Antibody substitutions against a Clostridium botulinum Rha family regulator

The surface this antibody Fv covers is mostly helical, with greasy patches set among charged side chains, and it extends onto neighbouring strands and loops. It belongs to a Rha family transcriptional regulator from Clostridium botulinum, possibly just one domain of it. Every structure and every change in binding here comes from a model's prediction, and none is measured.

The target sequence: MYKVSNSNRIAIGSIEVAGIVGKNHDKLLRDIRNYISQMKQANEESPNLESPINSNDYFIEGNYVNSQNKKQPCYKITKLGCEFIANKLTGVKGTAFTAVYTKKFNIRSKEIYK

The starting antibody: VH: QVQLVQSGAEVKKPGSSVKVSCKASGGSIRDYEYSWVRQAPGQGLEWMGSIHLEYGITNYAQKFQGRVTITADESTSTAYMELSSLRSEDTAVYYCARSFDRIPDHWGQGTLVTVSS VL: DIQMTQSPSSVSASVGDRVTITCRASQGVYRLVNWYQQKPGKAPKLLIYAASTLESGVPSRFSGSGSGTDFTLTISSLQPEDFATYYCQQFLLGYTFGQGTKVEIK

Computed backbone of the complex, before any changes:
Amino acid sequence: MYKVSNSNRIAIGSIEVAGIVGKNHDKLLRDIRNYISQMKQANEESPNLESPINSNDYFIEGNYVNSQNKKQPCYKITKLGCEFIANKLTGVKGTAFTAVYTKKFNIRSKEIYK
Amino acid sequence: QVQLVQSGAEVKKPGSSVKVSCKASGGSIRDYEYSWVRQAPGQGLEWMGSIHLEYGITNYAQKFQGRVTITADESTSTAYMELSSLRSEDTAVYYCARSFDRIPDHWGQGTLVTVSS
Amino acid sequence: DIQMTQSPSSVSASVGDRVTITCRASQGVYRLVNWYQQKPGKAPKLLIYAASTLESGVPSRFSGSGSGTDFTLTISSLQPEDFATYYCQQFLLGYTFGQGTKVEIK
């Protein structure tokens, strides 16, 4: 008997992503907020043939309660979000991040189907 | 304030099974990963497996694959670990831990499981 | 499996000493390493996550560094309450703890 979550999206947490790419978590959060702001600006300035950019397809805002019971911000980063971040990295960091997240999403896809 | 409260100590015979519970006081368990970590007397920490209800994912350490079952009940905010075919080497304190983003920062008090003839 | 090897296995030090504990991963794990303190009869306590980030409420005398395969936990000025066993843990693929380092105050 399988019990499969109705969760729509597999994601990697922003703390984990920050650790892979070598950024402080606060720095990554600020970068993601800037990316979301830029997506909003792109929707406003470039009404092209594509559908409007939905930032939730990339970065899902969230929070968690830390060991001192304080609410802290985070993001759940989808596969599209990881691809977006990878395109902002150069050299070895971009290559390493791409190798890691593609493997993680492949493993997680197998676990959900089985 | 989040607290993880585990079931009490157990004494088991070889070949039997044990099921340890871990209740999350004051909160839902759906959005977090719950791990089970054990520690035999005088030994180090050993991760056994985890569950994430929102994603519907369970993971088991290879050493325990086939003997461990990790489940959770959202309605009671309780995670469970069942270990079968017990041996004397399974005598340990069993901890549950709640992880944010794979970082376990809330721990239960531990449950001593003793396996002896 | 990614193995984590801690060194030393134990250390005796005086109050005020600088204590350094190292952990080596069998393959690169980026910054995906946590450090824990465990006192006898207690659950582990998170000190450092993601190699170098100090957990809230942890004294600033604790610090972590490293990336790739080599990681260090440092206690800059050892205090009597720092008597404990310390563990590193990788979380790139599954979870693996180091074998622990026991710190004794003399």

Numbering runs sequentially along each chain, and residues without a VH or VL label are the target's. At the outset, VH CDR-H3 sits against I15 and E16, VH CDR-H2 reaches I10, R108 and E111, and VL CDR-L1 covers I20 and V100. Each candidate is compared with the parent sequence, meaning the best design so far.

1. VH Y32->F with VH R98->I scores far below the parent sequence. In the parent, both side chains hydrogen-bond to the backbone of V65. Neither replacement can do that, and the model finds no convincing complex. Polar contact with this strand may matter, though we cannot separate the two losses.

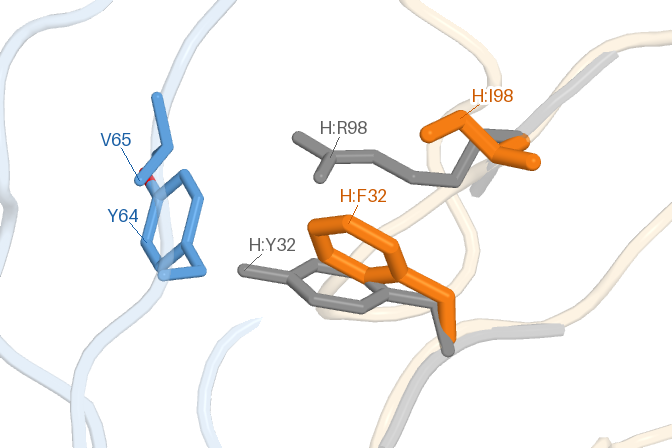
VH Y32->F and VH R98->I on the parent's pose near Y64 and V65, with old side chains gray, new ones orange and target residues blue. Throughout, dashed lines are the polar contacts of just the one model drawn; the text counts only contacts that most of the models share.

2. VH H106->T with VL Y30->V gives a much poorer predicted binder, with no reliable placement. VH H106 bonds to the N66 backbone and rests on S67, while VL Y30 spreads its ring over I20, A96 and V100. Both replacements are shorter and may fail to reach those partners.

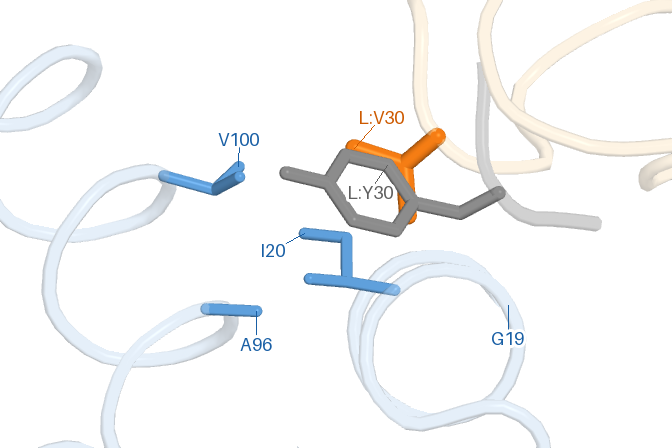
VL Y30->V beside G19, I20, A96 and V100.

3. For VH G56->P and VL L32->Y, the predicted effect is strongly negative, and the docking becomes uncertain. VL L32 fits against E16, G19 and I20, where a tyrosine may be too bulky. VH G56 has no consistent contact, but proline could distort its loop.

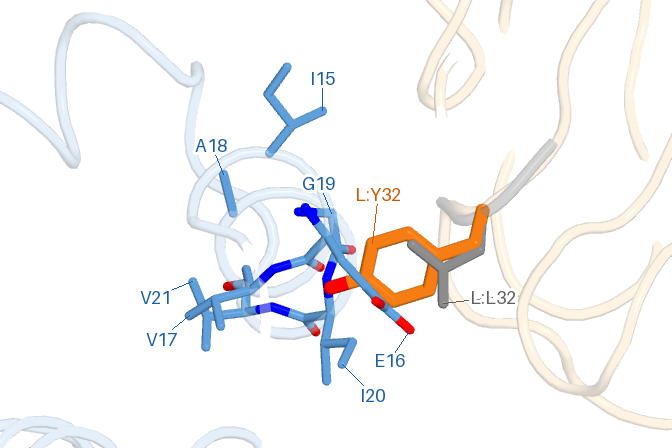
VL L32->Y on the parent's pose, along the target from I15 to V21.

4. VH I103->E with VH H106->W underperforms badly in silico and yields no dependable pose. The first substitution puts a charge where isoleucine meets the hydrophobic I15. The second puts a much larger ring where histidine bonds to the N66 backbone. Either could be disruptive.

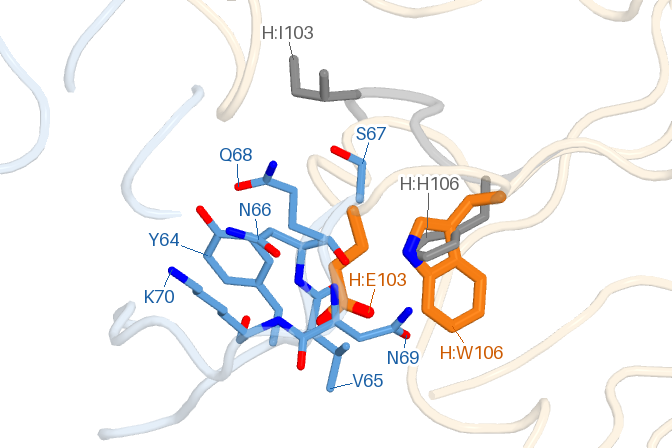
VH H106->W and VH I103->E on the parent's pose, near the target from Y64 to K70.

5. Combining VH Y55->F and VL F91->S, we score far below the parent sequence. VH Y55 lies against I10, and VL F91 only grazes E16 and K104. Those contacts do little to explain why the model can no longer place the antibody. Perhaps the VL ring supports the surrounding loops.

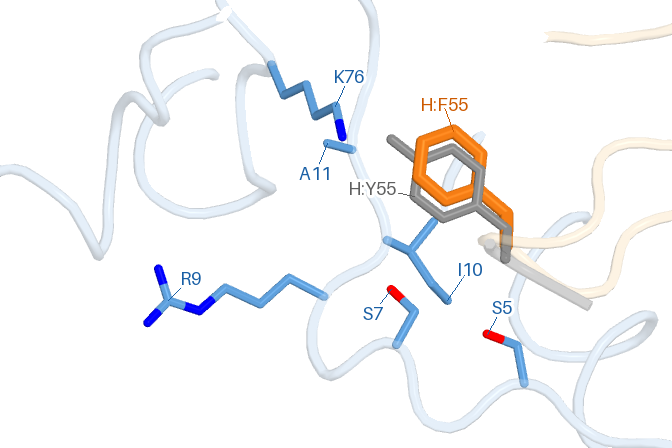
VH Y55->F on the parent's pose near R9, I10, A11 and K76.

6. VH T58->I with VL E55->D makes a better predicted binder. The threonine only brushes E111, whereas the isoleucine finds a hydrophobic partner in I112. The shorter VL acid keeps a hydrogen bond to S67 but gives up the one to its backbone, and VH I57 leaves R108. The added nonpolar contact plausibly helps, though neither substitution is tested alone. Both enter the parent sequence.

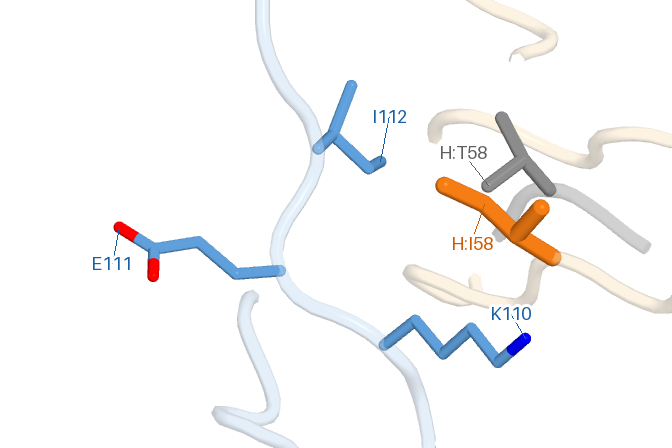
VH T58->I beside K110, E111 and I112.

7. The predicted effect of VH R30->F with VH D101->L is heavily negative, leaving no trustworthy pose. VH D101 hydrogen-bonds to the backbone from G13 through E16, where a helix begins. Exposed amides at such a site suit a carboxylate, and leucine cannot accept their bonds. Removing the like-charge pairing of VH R30 with R9 evidently does not rescue the candidate.

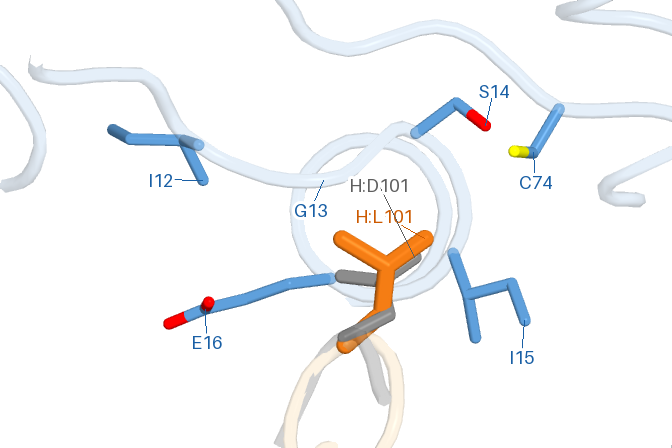
VH D101->L on the parent's pose near G13, S14, I15 and E16.

8. VH L53->E with VH Y55->Q scores about level with the parent sequence, which we keep. VH position 53 has no lasting target contact either way. At VH 55, ring packing against R9, I10 and A11 gives way to a hydrogen bond with the A11 backbone, and VH I57 regains R108. So the aromatic ring appears replaceable here.

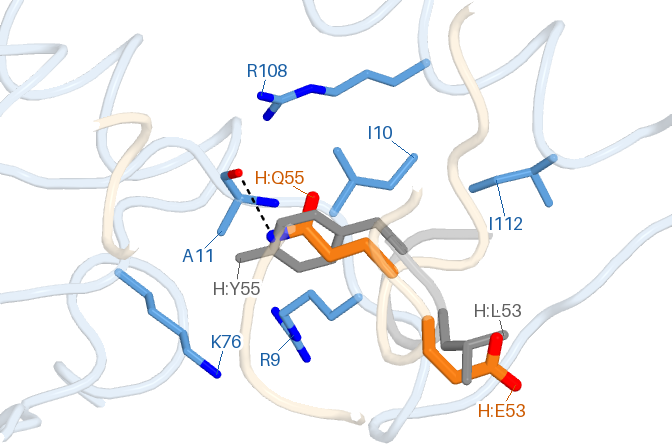
VH Y55->Q and VH L53->E near R9, I10, A11 and R108.

9. VH I58->N with VH I103->Y is a far poorer predicted binder, and its position on the target is unresolved. We lose two isoleucines that meet hydrophobic partners, I112 and I15 respectively. Asparagine may be too polar for the first site, or tyrosine too large for the second.

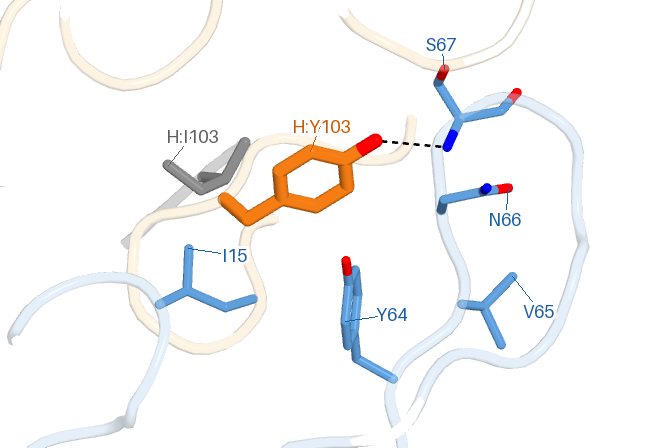
VH I103->Y near I15, Y64, V65, N66 and S67.

10. VH D105->S with VL G94->Y outperforms the parent sequence in silico. The VL glycine has no regular contact, but tyrosine reaches E111 and hydrogen-bonds to it. The VH aspartate only skims V65 through S67, and serine skims just S67. The pose also shifts: VH I57 meets R108, VH N59 meets E111, and VH F100 leaves C74 and takes over I15 from VH I103. The gain may come from the new bond or from this resettling. We carry both substitutions forward.

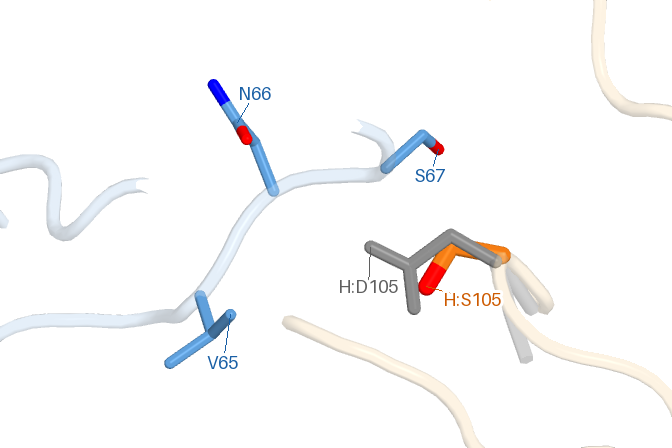
VH D105->S beside V65, N66 and S67.

11. With VH G56->Y and VL Y30->L, the candidate scores well below the parent sequence, a large drop. The leucine keeps I20 but loses A96 and V100, and neighbouring VL R31 loses its backbone bond to G19. The new VH tyrosine hardly reaches E111 and I112, while VH N59 comes off E111. As with valine earlier, a smaller side chain at VL 30 seems unable to span the patch, although the VH substitution may share the blame.

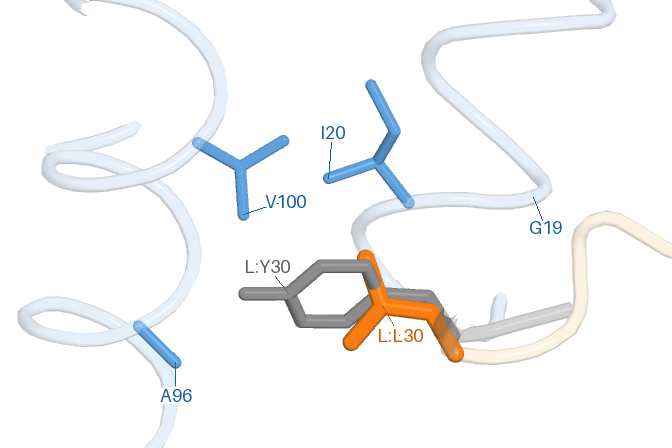
VL Y30->L beside G19, I20, A96 and V100.

12. VH H106->T, now paired with VL Y49->R, underperforms severely in silico, with no settled complex. In this parent the histidine makes only glancing contacts around N66, while the framework tyrosine leans on I15. Arginine is probably a poor partner for that hydrophobic residue, but both candidates carrying VH T106 lose their pose, so it remains suspect too.

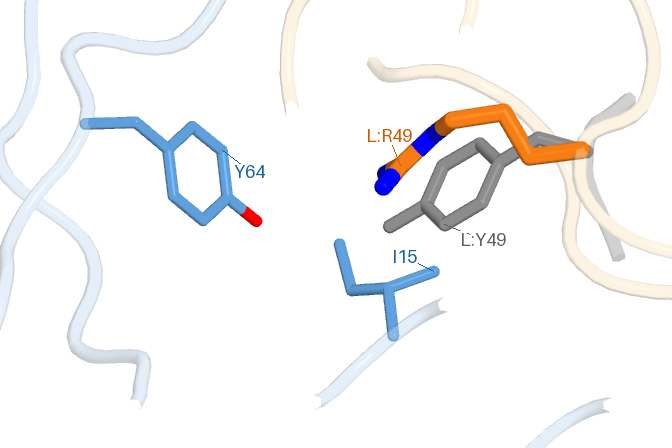
VL Y49->R near I15 and Y64.

13. VH Y32->Q with VH D101->L has a negative predicted effect. Glutamine loses the tyrosine's faint contact with V65. This time we can see the leucine in place: it nestles against I15, Y64 and C74, but the backbone bonds from G13 through E16 are gone. VH I51 and VH I58 pick up I112 and VH F100 picks up N66, while VH I57 and VH N59 release R108 and E111. The added packing apparently cannot repay these losses.

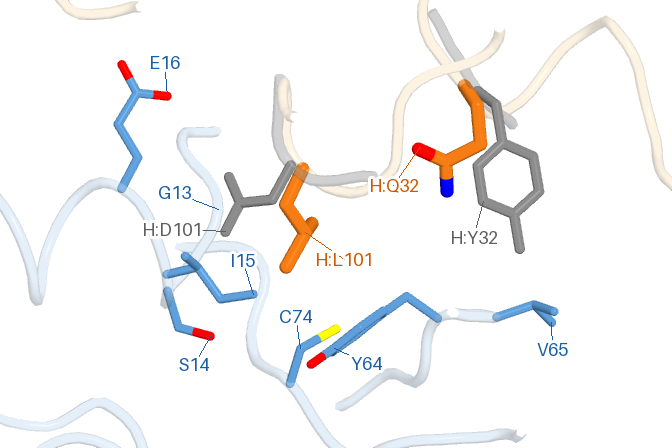
VH D101->L and VH Y32->Q near G13 through E16, Y64, V65 and C74.

14. VH I57->L with VL L93->F scores above the parent sequence. The VL leucine already lies along K103, K104 and I107, and phenylalanine extends that contact to V100. A broad ring suits a helix face made of aliphatic residues and lysine stems. VH L57 keeps R108 but gives up I10. Elsewhere, VH Q1 gains a hydrogen bond to N69, and VH R102 loses packing against E16. The ring is the likelier contributor, and both substitutions join the parent sequence.

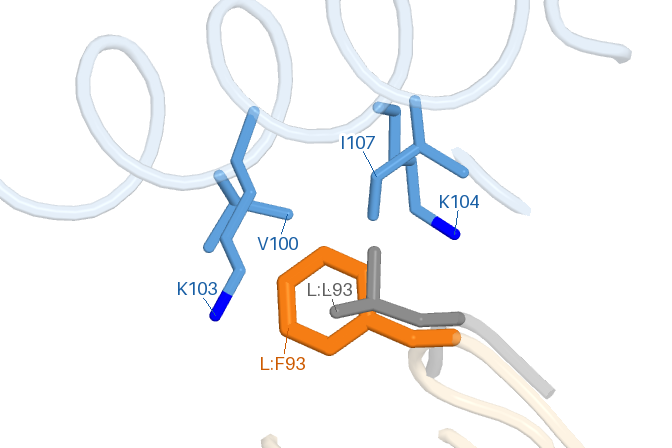
VL L93->F beside V100, K103, K104 and I107.

15. VH L57->P with VL F93->L gives a poorer predicted binder. Back at leucine, VL 93 holds only K104 and I107, and the proline trades R108 for E111. VH Y55 also leaves I10, and the bonds from VH Q1 to N69 and from VH D101 to G13 disappear. This fits a useful role for the phenylalanine, though proline may do its own damage.

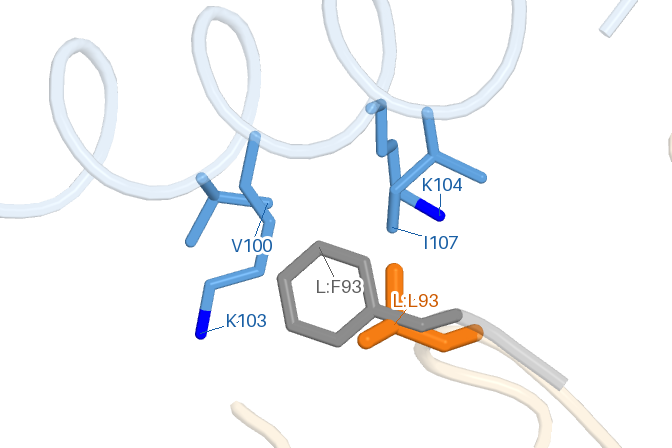
VL F93->L beside V100, K103, K104 and I107.

16. VL L32->A with VL F93->L falls far below the parent sequence in score, and no credible pose emerges. Alanine removes most of the side chain that fills the space by E16, G19 and I20, while leucine again replaces the ring on the V100 helix. The previous candidate keeps its pose with VL L93, so the alanine probably adds to the harm.

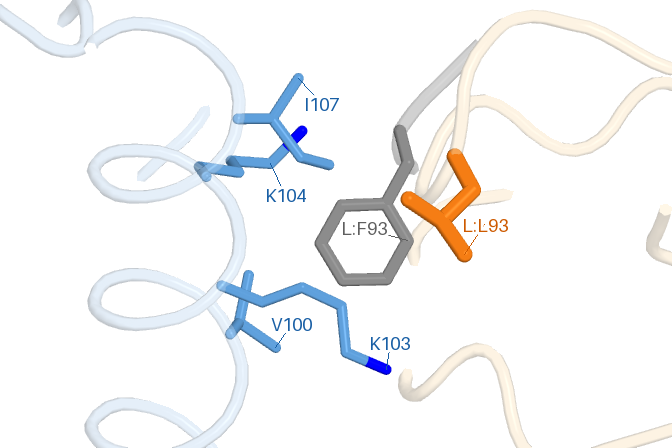
VL F93->L with V100, K103, K104 and I107 drawn.

17. For VH L57->S with VH I58->V, the predicted effect is roughly neutral, and the parent sequence stays. Serine still touches R108, and valine meets I112 where the isoleucine now only brushes E111. VH Y55 gains a bond to the A11 backbone, VH R102 packs against E16, and VL Y94 reaches I107. This edge seems able to rearrange around smaller residues, which suggests that VH L57 is not essential.

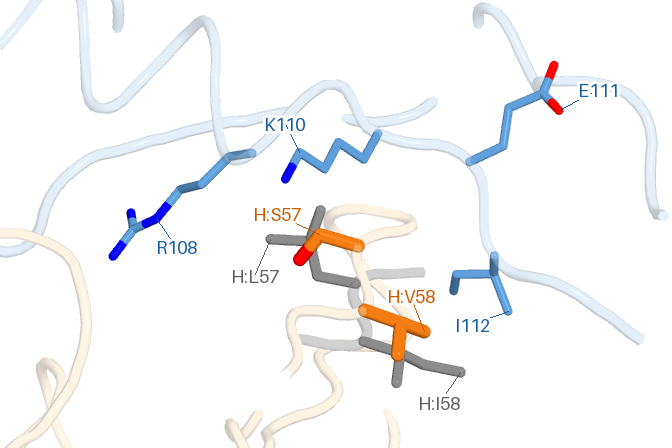
VH L57->S and VH I58->V near R108, K110, E111 and I112.

18. VH Y55->D with VH L57->D greatly underperforms in silico, and the model cannot dock it with confidence. The parent's side chains rest on I10 and R108. Since glutamine and serine are tolerated at these positions in other candidates, polarity alone is an unlikely cause. Two carboxylates may be costly to bury near I10 and E111, despite the basic residues nearby.

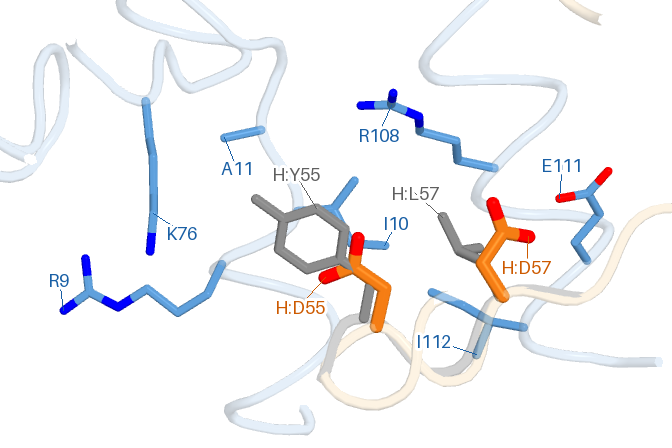
VH Y55->D and VH L57->D on the parent's pose near I10, K76, R108 and E111.

The best design overall is candidate 14, a far better predicted binder than the start, with a confidently modelled interface. It carries VH I57->L, VH T58->I, VH D105->S, VL E55->D, VL L93->F and VL G94->Y.

Its sequence: VH: QVQLVQSGAEVKKPGSSVKVSCKASGGSIRDYEYSWVRQAPGQGLEWMGSIHLEYGLINYAQKFQGRVTITADESTSTAYMELSSLRSEDTAVYYCARSFDRIPSHWGQGTLVTVSS VL: DIQMTQSPSSVSASVGDRVTITCRASQGVYRLVNWYQQKPGKAPKLLIYAASTLDSGVPSRFSGSGSGTDFTLTISSLQPEDFATYYCQQFLFYYTFGQGTKVEIK

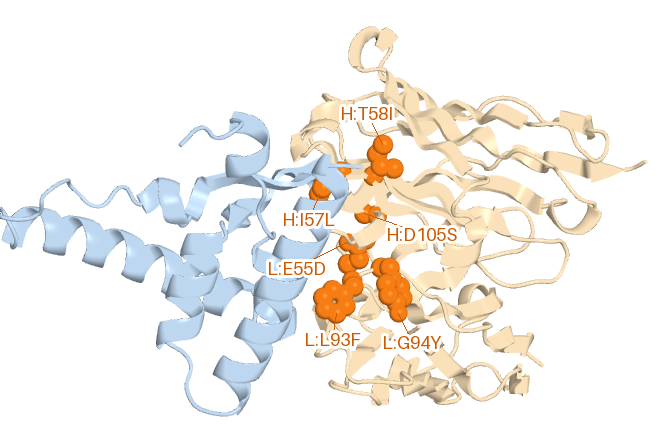
The final complex, with the target pale blue, the antibody pale orange and side chains that differ from the start as orange spheres.

So what does this target want? With the caution that every substitution is tested in a pair, the predictions favor an aspartate at VH 101 to bond the backbone from G13 through E16, with VH R102 forming a salt bridge to E16. They favor hydrophobic cover around it: VH F100 and VL Y49 on I15, a medium-sized leucine at VL 32 against G19 and I20, and broad rings at VL 30 and VL 93 on the patch running from I20 across V100 to I107. Hydrogen bonds from VL R31 to G19, VL L92 to K104 and VL D55 to S67 complete the fit. VH I58 and VL Y94 arrive with predicted gains, but their initial contacts with I112 and E111 do not stand out in the final model.

The predictions leave room for uncharged polar residues at VH 55 and VH 57. They disfavor a pair of acids there, new charges facing I15, smaller side chains at VL 30 or VL 93, a much larger or smaller one at VL 32, and trading the backbone bonds of VH D101 for hydrophobic packing.